A phenylalanine, its flat hydrophobic ring carried on a β-strand, is the most distinctive residue of the site considered here. It belongs to maltose O-acetyltransferase from Bacteroidia, the target for a minibinder of 73 residues.

Target sequence: MILGGIKTGDEVNIYPSVSFNHVVFGNNLKIGKECQLFGAPDMPLLIGDNTIIGMYVIIDGSCAKIHIGKNVSIAQQTVIVADWQVVDGSKTAGYFAVKSAPITIGNNTWIGSSCVIAPGVTIGECCIIATNSYVAEDVPSYSVYGGSPARLIKVLNPEELG

Starting binder sequence: VDFDDKLGRLTLEVSDNYSLTFTQKGDDLIVRVEPGENYKEDDFPFNFKDEVERFLNKYGFKDLDDLFKALLQ

In silico complex, binder last:
């Protein structure tokens, strides 16, 4: 039984050992080796044009929608997960009220290596997420966030971006 | 075209340098891009659309869903 299609644009360049399903690829993508990219049949993972995904990245939108914008850079070993996997009936299962929630990464945003983006986070456009950050709150456009948990470091001047 | 169903896997040799492996996971199929037997480290990355379309056209399928329907009958 075939449970999902794959849609792809032009120039989607995939390095070895990448696993995926339920993904809509835009144009001109570079996907580093050993990535795992998952969407859901009714909520596919969307990856916009000109986006570069570093090696060993996990993007797991199997339980809620993940939308990666255009011109996004995601550095190696970053994990973007839209679901808190927890065993039903565990005494800790109810600690977080929200078990899954969508994630959006805005256009032109750069996410450093070894970051974790939590369920329900919206990262705006033209953001920078410092290496080794845990992003558990929304990041307004034109912001630099970093740390664990991530906090605002700097508001970007658009003239600094060009 | 090579079939290896020992572990619930189907491997398609899409080109000399690359293959697509489909693994059953629950009700879904996971797609994996693997190095082929002739892959060399300094080769360019796998161009997904071009290589898959070339393979599908060679065997007369319109898309991957069409191929899976035929193989899983």
């Amino acid at each position: 039984m075939i449970l999902g299609g794959i849609k792809t644009g032009d120039e989607v360049n995939i390095y070895p050992s990448v696993s995926f399903n339920h993904v809509v690829f835009g144009n001109n993508l570079k996907i580093g080796k050993e990535c795992q990219l998952f969407g859901a049949p009714d909520m596919p993972l969307l990856i916009g044009d000109n986006t570069i995904i570093g090696m060993y990245v996990i993007i797991d939108g199997s339980c809620a929608k993940i939308h990666i914008g255009k011109n996004v850079s995601i550095a190696q070993q970053t994990v973007i997960v839209a679901d808190w996997q927890v065993v039903d009936g565990s005494k800790t299962a109810g600690y977080f009220a929200v078990k899954s929630a969508p994630i959006t990464i805005g256009n032109n945003t750069w996410i450093g290596s070894s970051c974790v983006i939590a369920p329900g986070v919206t990262i705006g456009e033209c953001c920078i997420i410092a290496t080794n950050s845990y992003v558990a709150e929304d990041v307004p456009s034109y912001s630099v966030y970093g740390g664990s948990p991530a906090r605002l470091i700097k508001v970007l001047n658009p003239e600094e971006l060009g | 075209v090579d079939f290896d169903d020992k572990l619930g896997r189907l491997t398609l040799e899409v080109s000399d340098n690359y293959s697509l492996t489909f693994t059953q996971k629950g009700d879904d199929l996971i797609v994996r891009v693997e190095p082929g037997e002739n892959y060399k480290e300094d080769d360019f990355p796998f161009n997904f659309k071009d290589e898959v379309e070339r393979f599908l056209n060679k065997y007369g399928f319109k898309d991957l869903d069409d191929l899976f329907k035929a193989l899983l009958q």

All structures here are predicted, and every change in binding is computed from them rather than measured. Each candidate is made from the best design so far, called the baseline, and compared with it.

First, D28Y/V31N/K69L/L72A is examined. Predicted binding to the target is diminished by it. Neither this candidate nor the starting design can be placed reliably on the target, so contacts offer no explanation. The mutations remove hydrophobic bulk at binder positions 31, in strand 4, and 72, in helix 2, and replace two charges with larger or greasier groups, but their effects cannot be separated.

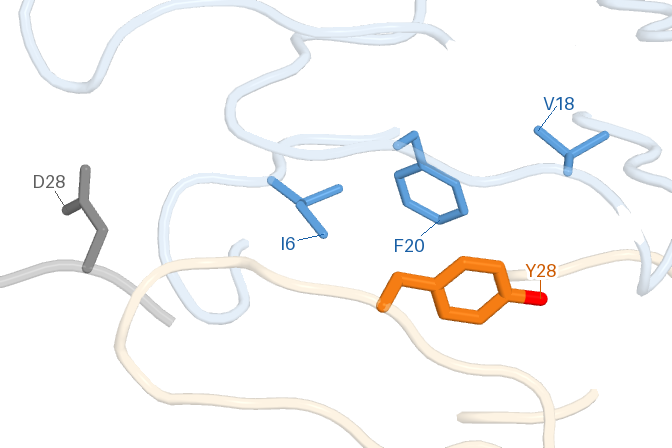
D28Y near target Ile6, Val18 and Phe20, with the old binder laid onto the new pose, the old side chain gray, the new one orange and target residues blue. These views use one predicted model apiece and draw its polar contacts as dashes; the text goes by what most predictions agree on, which may be fewer bonds.

Against the baseline, L29S/V31I likely ties on predicted binding. One side chain in binder strand 4 becomes small and polar, and another grows slightly. The binder's placement remains uncertain, and the starting design stays.

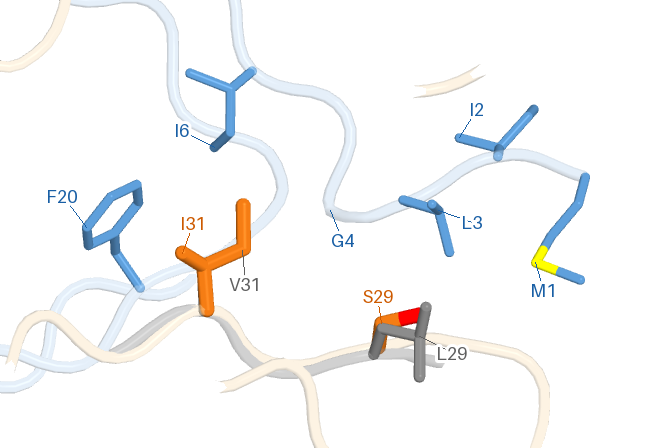
L29S/V31I with target Ile2, Leu3, Ile6 and Phe20.

The computed effect of F48L on binding is neutral. The candidate does settle into a defined position, with Leu48 of binder helix 1 lying against target Thr8, Val12, Ile14, Phe20 and Phe25, and its backbone hydrogen-bonded to that of Val12. A clearer pose brings no advantage here, and the mutation is not kept.

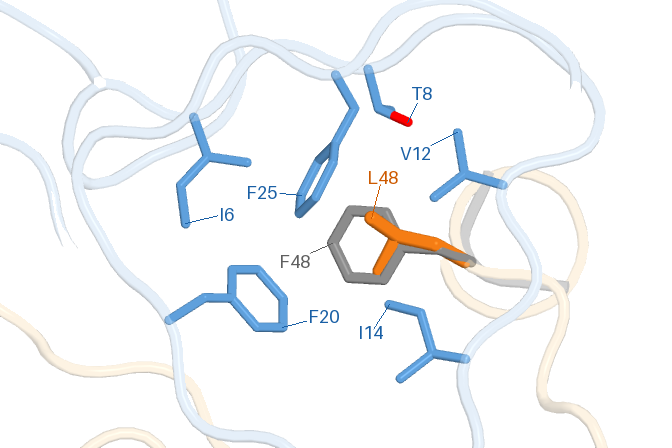
F48L among target Thr8, Val12, Ile14, Phe20 and Phe25.

Next, L29I is examined. Modelled binding is essentially unaffected by it. The binder's new isoleucine only grazes target Asn21, and the baseline offers no dependable contacts for comparison. The starting design remains in place.

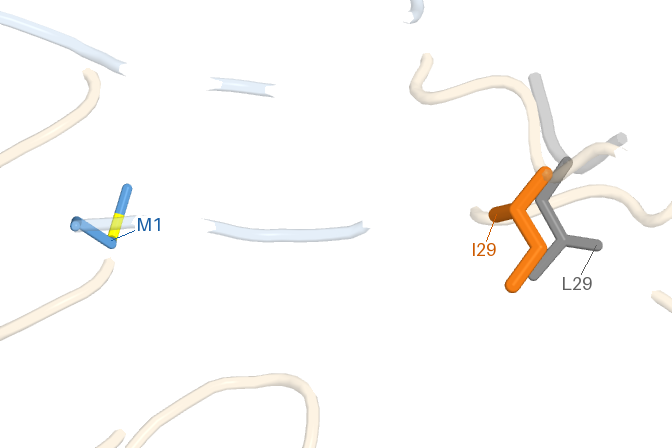
L29I with target Met1.

Against the baseline, F46M likely wins on predicted binding. Where the binder's placement was uncertain, its loop residue Met46 now forms a backbone-to-backbone hydrogen bond with target Ile14. That bond does not involve the side chain, so the benefit may be indirect: flexible methionine perhaps lets the loop approach the target strand more easily than a rigid ring does. F46M is carried forward.

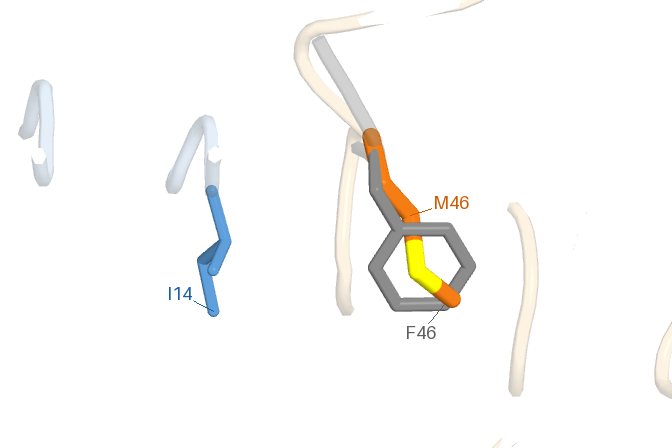
F46M with target Ile14.

The effect of D28E/K49E on computed binding is a reduction. In the baseline, binder Asp28 hydrogen-bonds to target His22, while binder Lys49 rests against target Thr8 and forms a salt bridge with Asp10. The candidate no longer has a reliable placement. Reversing the charge beside target Asp10 is a plausible cause, although lengthening the acid at position 28 may also matter. Both mutations are dropped.

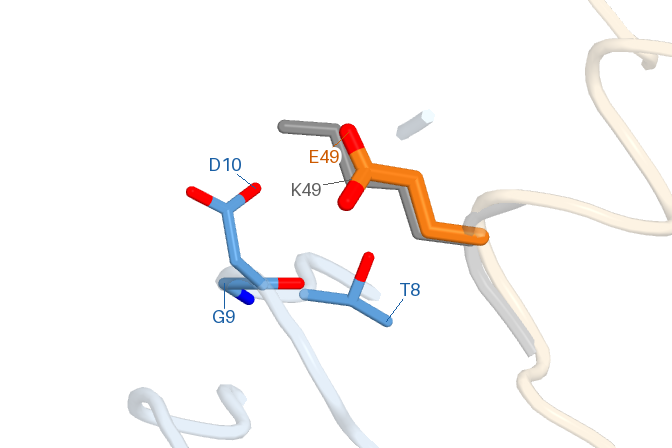
K49E with target Thr8, Gly9 and Asp10.

Here V31A/F48L is examined. Predicted binding is enhanced by it. Binder Ala31 gives up valine's contact with target Ile6 but keeps both the packing and the backbone hydrogen bond with Phe20. Binder Leu48 retains phenylalanine's contacts with target Thr8, Ile14 and Phe20 and its backbone bond to Val12, and adds packing against Ile2, Val12 and Phe25. Binder Phe22 also reaches target Ile2.

Leucine appears to suit this hydrophobic patch, yet F48L alone is neutral in the starting design. The gain may therefore come from Ala31, from the pair, or from leucine in the presence of Met46. Both mutations join the baseline.

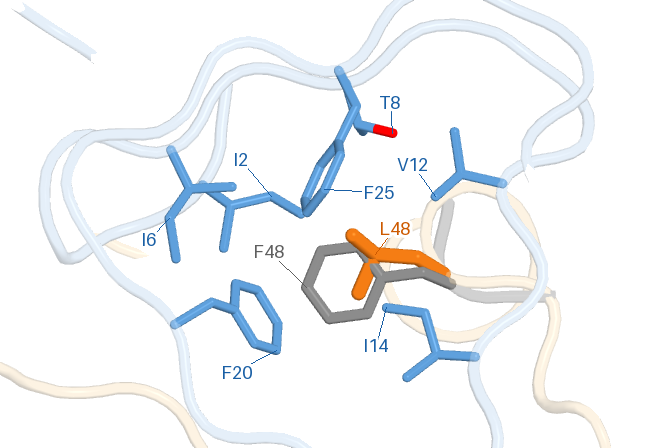
F48L among target Ile2, Thr8, Val12, Ile14, Phe20 and Phe25.

Against this baseline, F44M likely wins on modelled binding. Neither side chain at this binder loop position makes a lasting contact with the target, but nearby binder Glu41 gains a salt bridge with target Lys33. The methionine may let the loop rearrange so that these charges meet. It is retained.

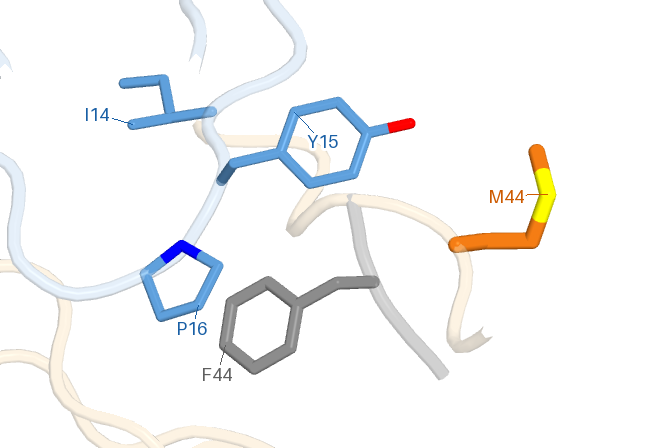
F44M with target Ile14, Tyr15 and Pro16.

The effect of D28F/V52I on predicted binding is a large reduction. Binder Phe28 lies against target His22 and Pro41, but its ring cannot supply aspartate's hydrogen bond to His22. Binder Ile52 loses valine's faint contact with target Ile2. The bridge from binder Glu41 to target Lys33 also disappears, as does the packing of binder Val33 against target Phe20. Added hydrophobic contact seems a poor exchange for these losses, though neither mutation is tested alone. The baseline stands.

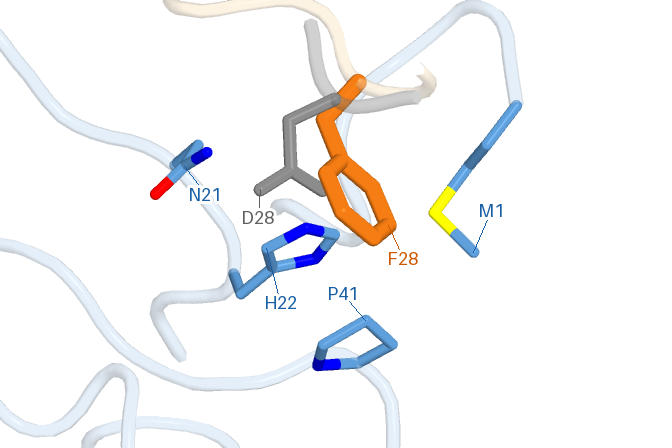
D28F with target Asn21, His22 and Pro41.

Now Y18W/L29I/D43N/P45L is examined. Computed binding is greatly diminished by it. Binder Pro45 fits against target Asn13, Ile14 and Tyr15, whereas leucine only brushes the first two. Binder Trp18 loses tyrosine's contact with target Pro16. The other changes look milder: binder Ile29 adds target Gly4 to its contacts, and position 43 stays at the fringe of target Tyr15. Losing the proline, whose ring also restrains the loop, may contribute, but the cause is not isolated. None of the mutations is kept.

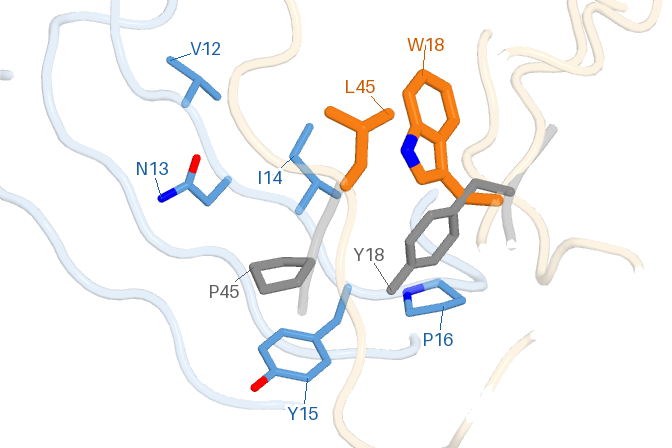
P45L and Y18W with target Asn13, Ile14, Tyr15 and Pro16.

Against the baseline, F61Y/D65E likely wins on predicted binding. Binder position 61, in a loop, has no persistent target contact before or after, and position 65, in helix 2, only skims target Leu3 with either acid. The contacts do not explain the gain. Both mutations are carried forward.

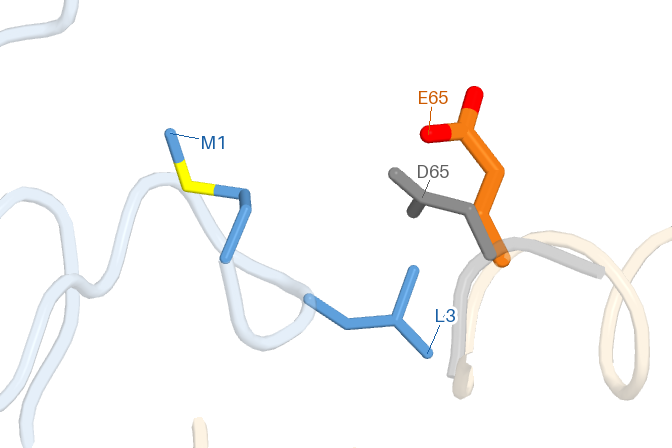
D65E with target Met1 and Leu3.

The modelled effect of P35N/L48I on binding is a large reduction. Binder Asn35 still meets target Pro16, as proline does. Binder Ile48 packs against target Thr8, Val12, Ile14 and Phe20 and keeps the backbone bond to Val12, but no longer reaches Ile2 or Phe25. Binder Leu29 also loses its hydrogen bond to target Asn21, and binder Lys49 its packing against target Thr8.

Isoleucine has the same volume as leucine but branches nearer the backbone, which may suit both this patch and the helix less well. Removing the proline could also loosen the binder. The candidate is set aside.

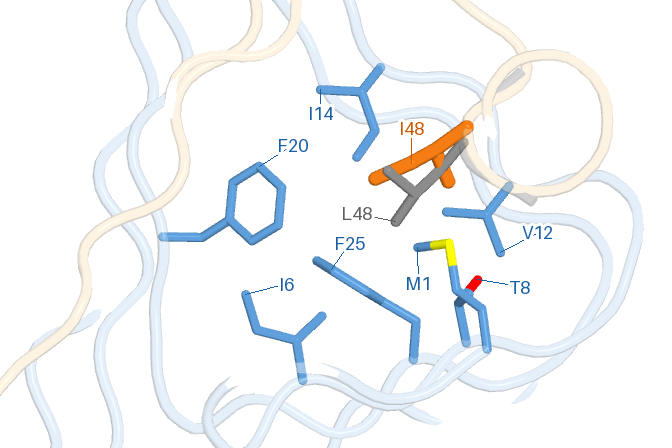
L48I among target Thr8, Val12, Ile14, Phe20 and Phe25.

Here D43S is examined. Predicted binding is essentially unaffected by it. Serine, like aspartate, makes only glancing contact with target Tyr15, which suggests that the charge of this binder loop residue matters little. Binder Val33 gains contact with target Pro16 without evident benefit, and the baseline is unchanged.

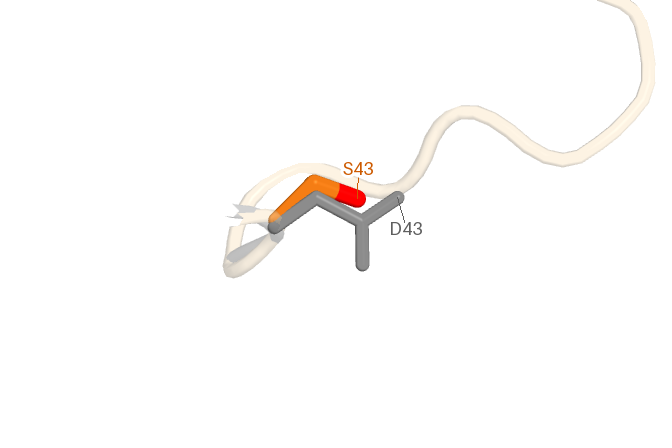
D43S, with no target residue near enough to be drawn.

Against the baseline, Y18W/V33I likely loses on computed binding. Binder Trp18 keeps the contact with target Pro16 this time. Binder Ile33 preserves valine's packing against target Ile14 and Phe20 and its backbone bonds with Ser17 and Val18, and binder Asp43 even gains a backbone hydrogen bond to target Tyr15. These contacts do not account for the loss, although the larger side chains might crowd their surroundings. Neither is retained.

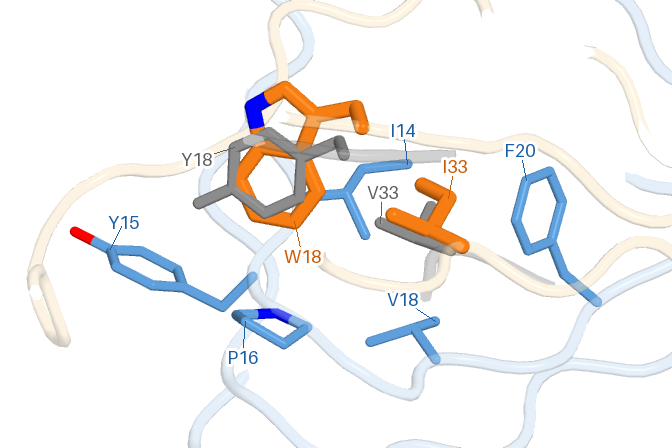
V33I and Y18W with target Ile14, Pro16, Val18 and Phe20.

The effect of N47F on predicted binding is a reduction. Binder Asn47 hydrogen-bonds to target Glu11, whereas phenylalanine lies against target Asn13 instead. Because this mutation stands alone, it suggests more directly that a hydrogen-bond donor serves better than a nonpolar ring beside this acidic target loop. Asn47 stays.

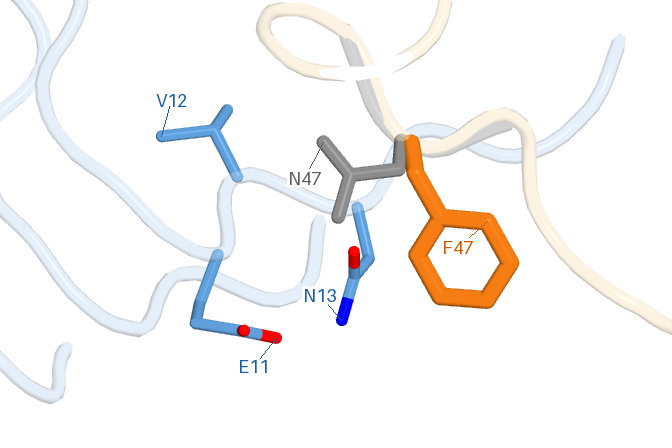
N47F with target Glu11, Val12 and Asn13.

Next, D5K/E13R/L29I/D63S is examined. Modelled binding is enhanced by it. Binder Ile29 keeps leucine's packing against target Leu3 and its backbone hydrogen bond to Asn21, and adds contact with Gly4. Binder Val33 trades contact with target Phe20 for Pro16. Binder positions 5, 13 and 63 have no sustained target contact in either design.

L29I alone is neutral in the starting design, so it cannot simply take the credit. The other mutations make the binder less negative, which might ease its approach to target Asp10 and Glu11, but this is conjecture. All four are kept.

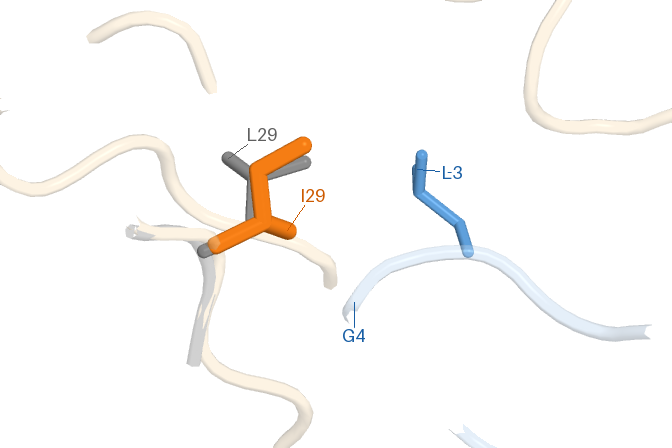
L29I with target Leu3 and Gly4.

This candidate is the best overall. It carries D5K/E13R/L29I/V31A/F44M/F46M/F48L/F61Y/D63S/D65E, has a confidently modelled interface, and is predicted to bind far better than the starting design.

Final binder sequence: VDFDKKLGRLTLRVSDNYSLTFTQKGDDIIARVEPGENYKEDDMPMNLKDEVERFLNKYGYKSLEDLFKALLQ

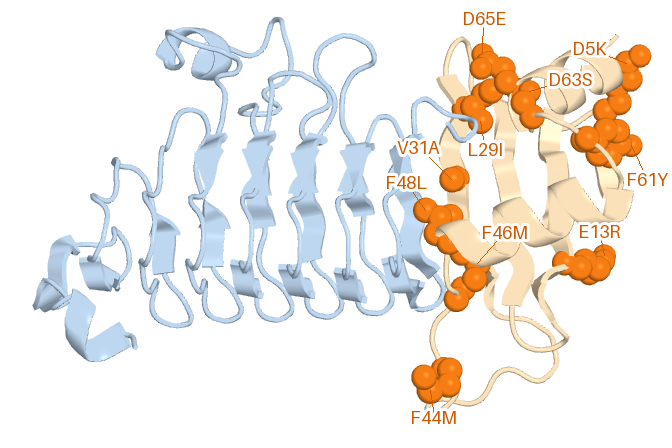
The whole final complex, with the target pale blue, the binder pale orange and side chains that differ from the start shown as orange spheres.

For this target, the predictions favor a binder that pairs with the backbone of its strands and covers the hydrophobic side chains beside them. Binder Ala31 and Val33 bond to the target backbone at Ser17, Val18 and Phe20, while binder Met46 and Leu48 do so at Ile14 and Val12. The favored design has compact nonpolar side chains at 31 and 33, flexible methionines at loop positions 44 and 46, and leucine at 48, spanning the target patch from Ile2 to Phe20 and Phe25. Around this center, binder Pro45 covers target Asn13 to Tyr15, binder Tyr18 and Pro35 meet target Pro16, and binder Phe22, Ile29 and Phe68 gather around target Leu3.

At the rim, the predictions favor matched polar partners: binder Asp28 for target His22, Glu41 for Lys33, Asn47 for Glu11 and Lys49 for Asp10. They argue directly against phenylalanine at binder positions 44, 46 and 47. With less certainty, because these mutations come in groups, they also disfavor phenylalanine at 28, an acid at 49, isoleucine at 48, extra bulk at 18 and 33, and removal of the prolines at 35 and 45.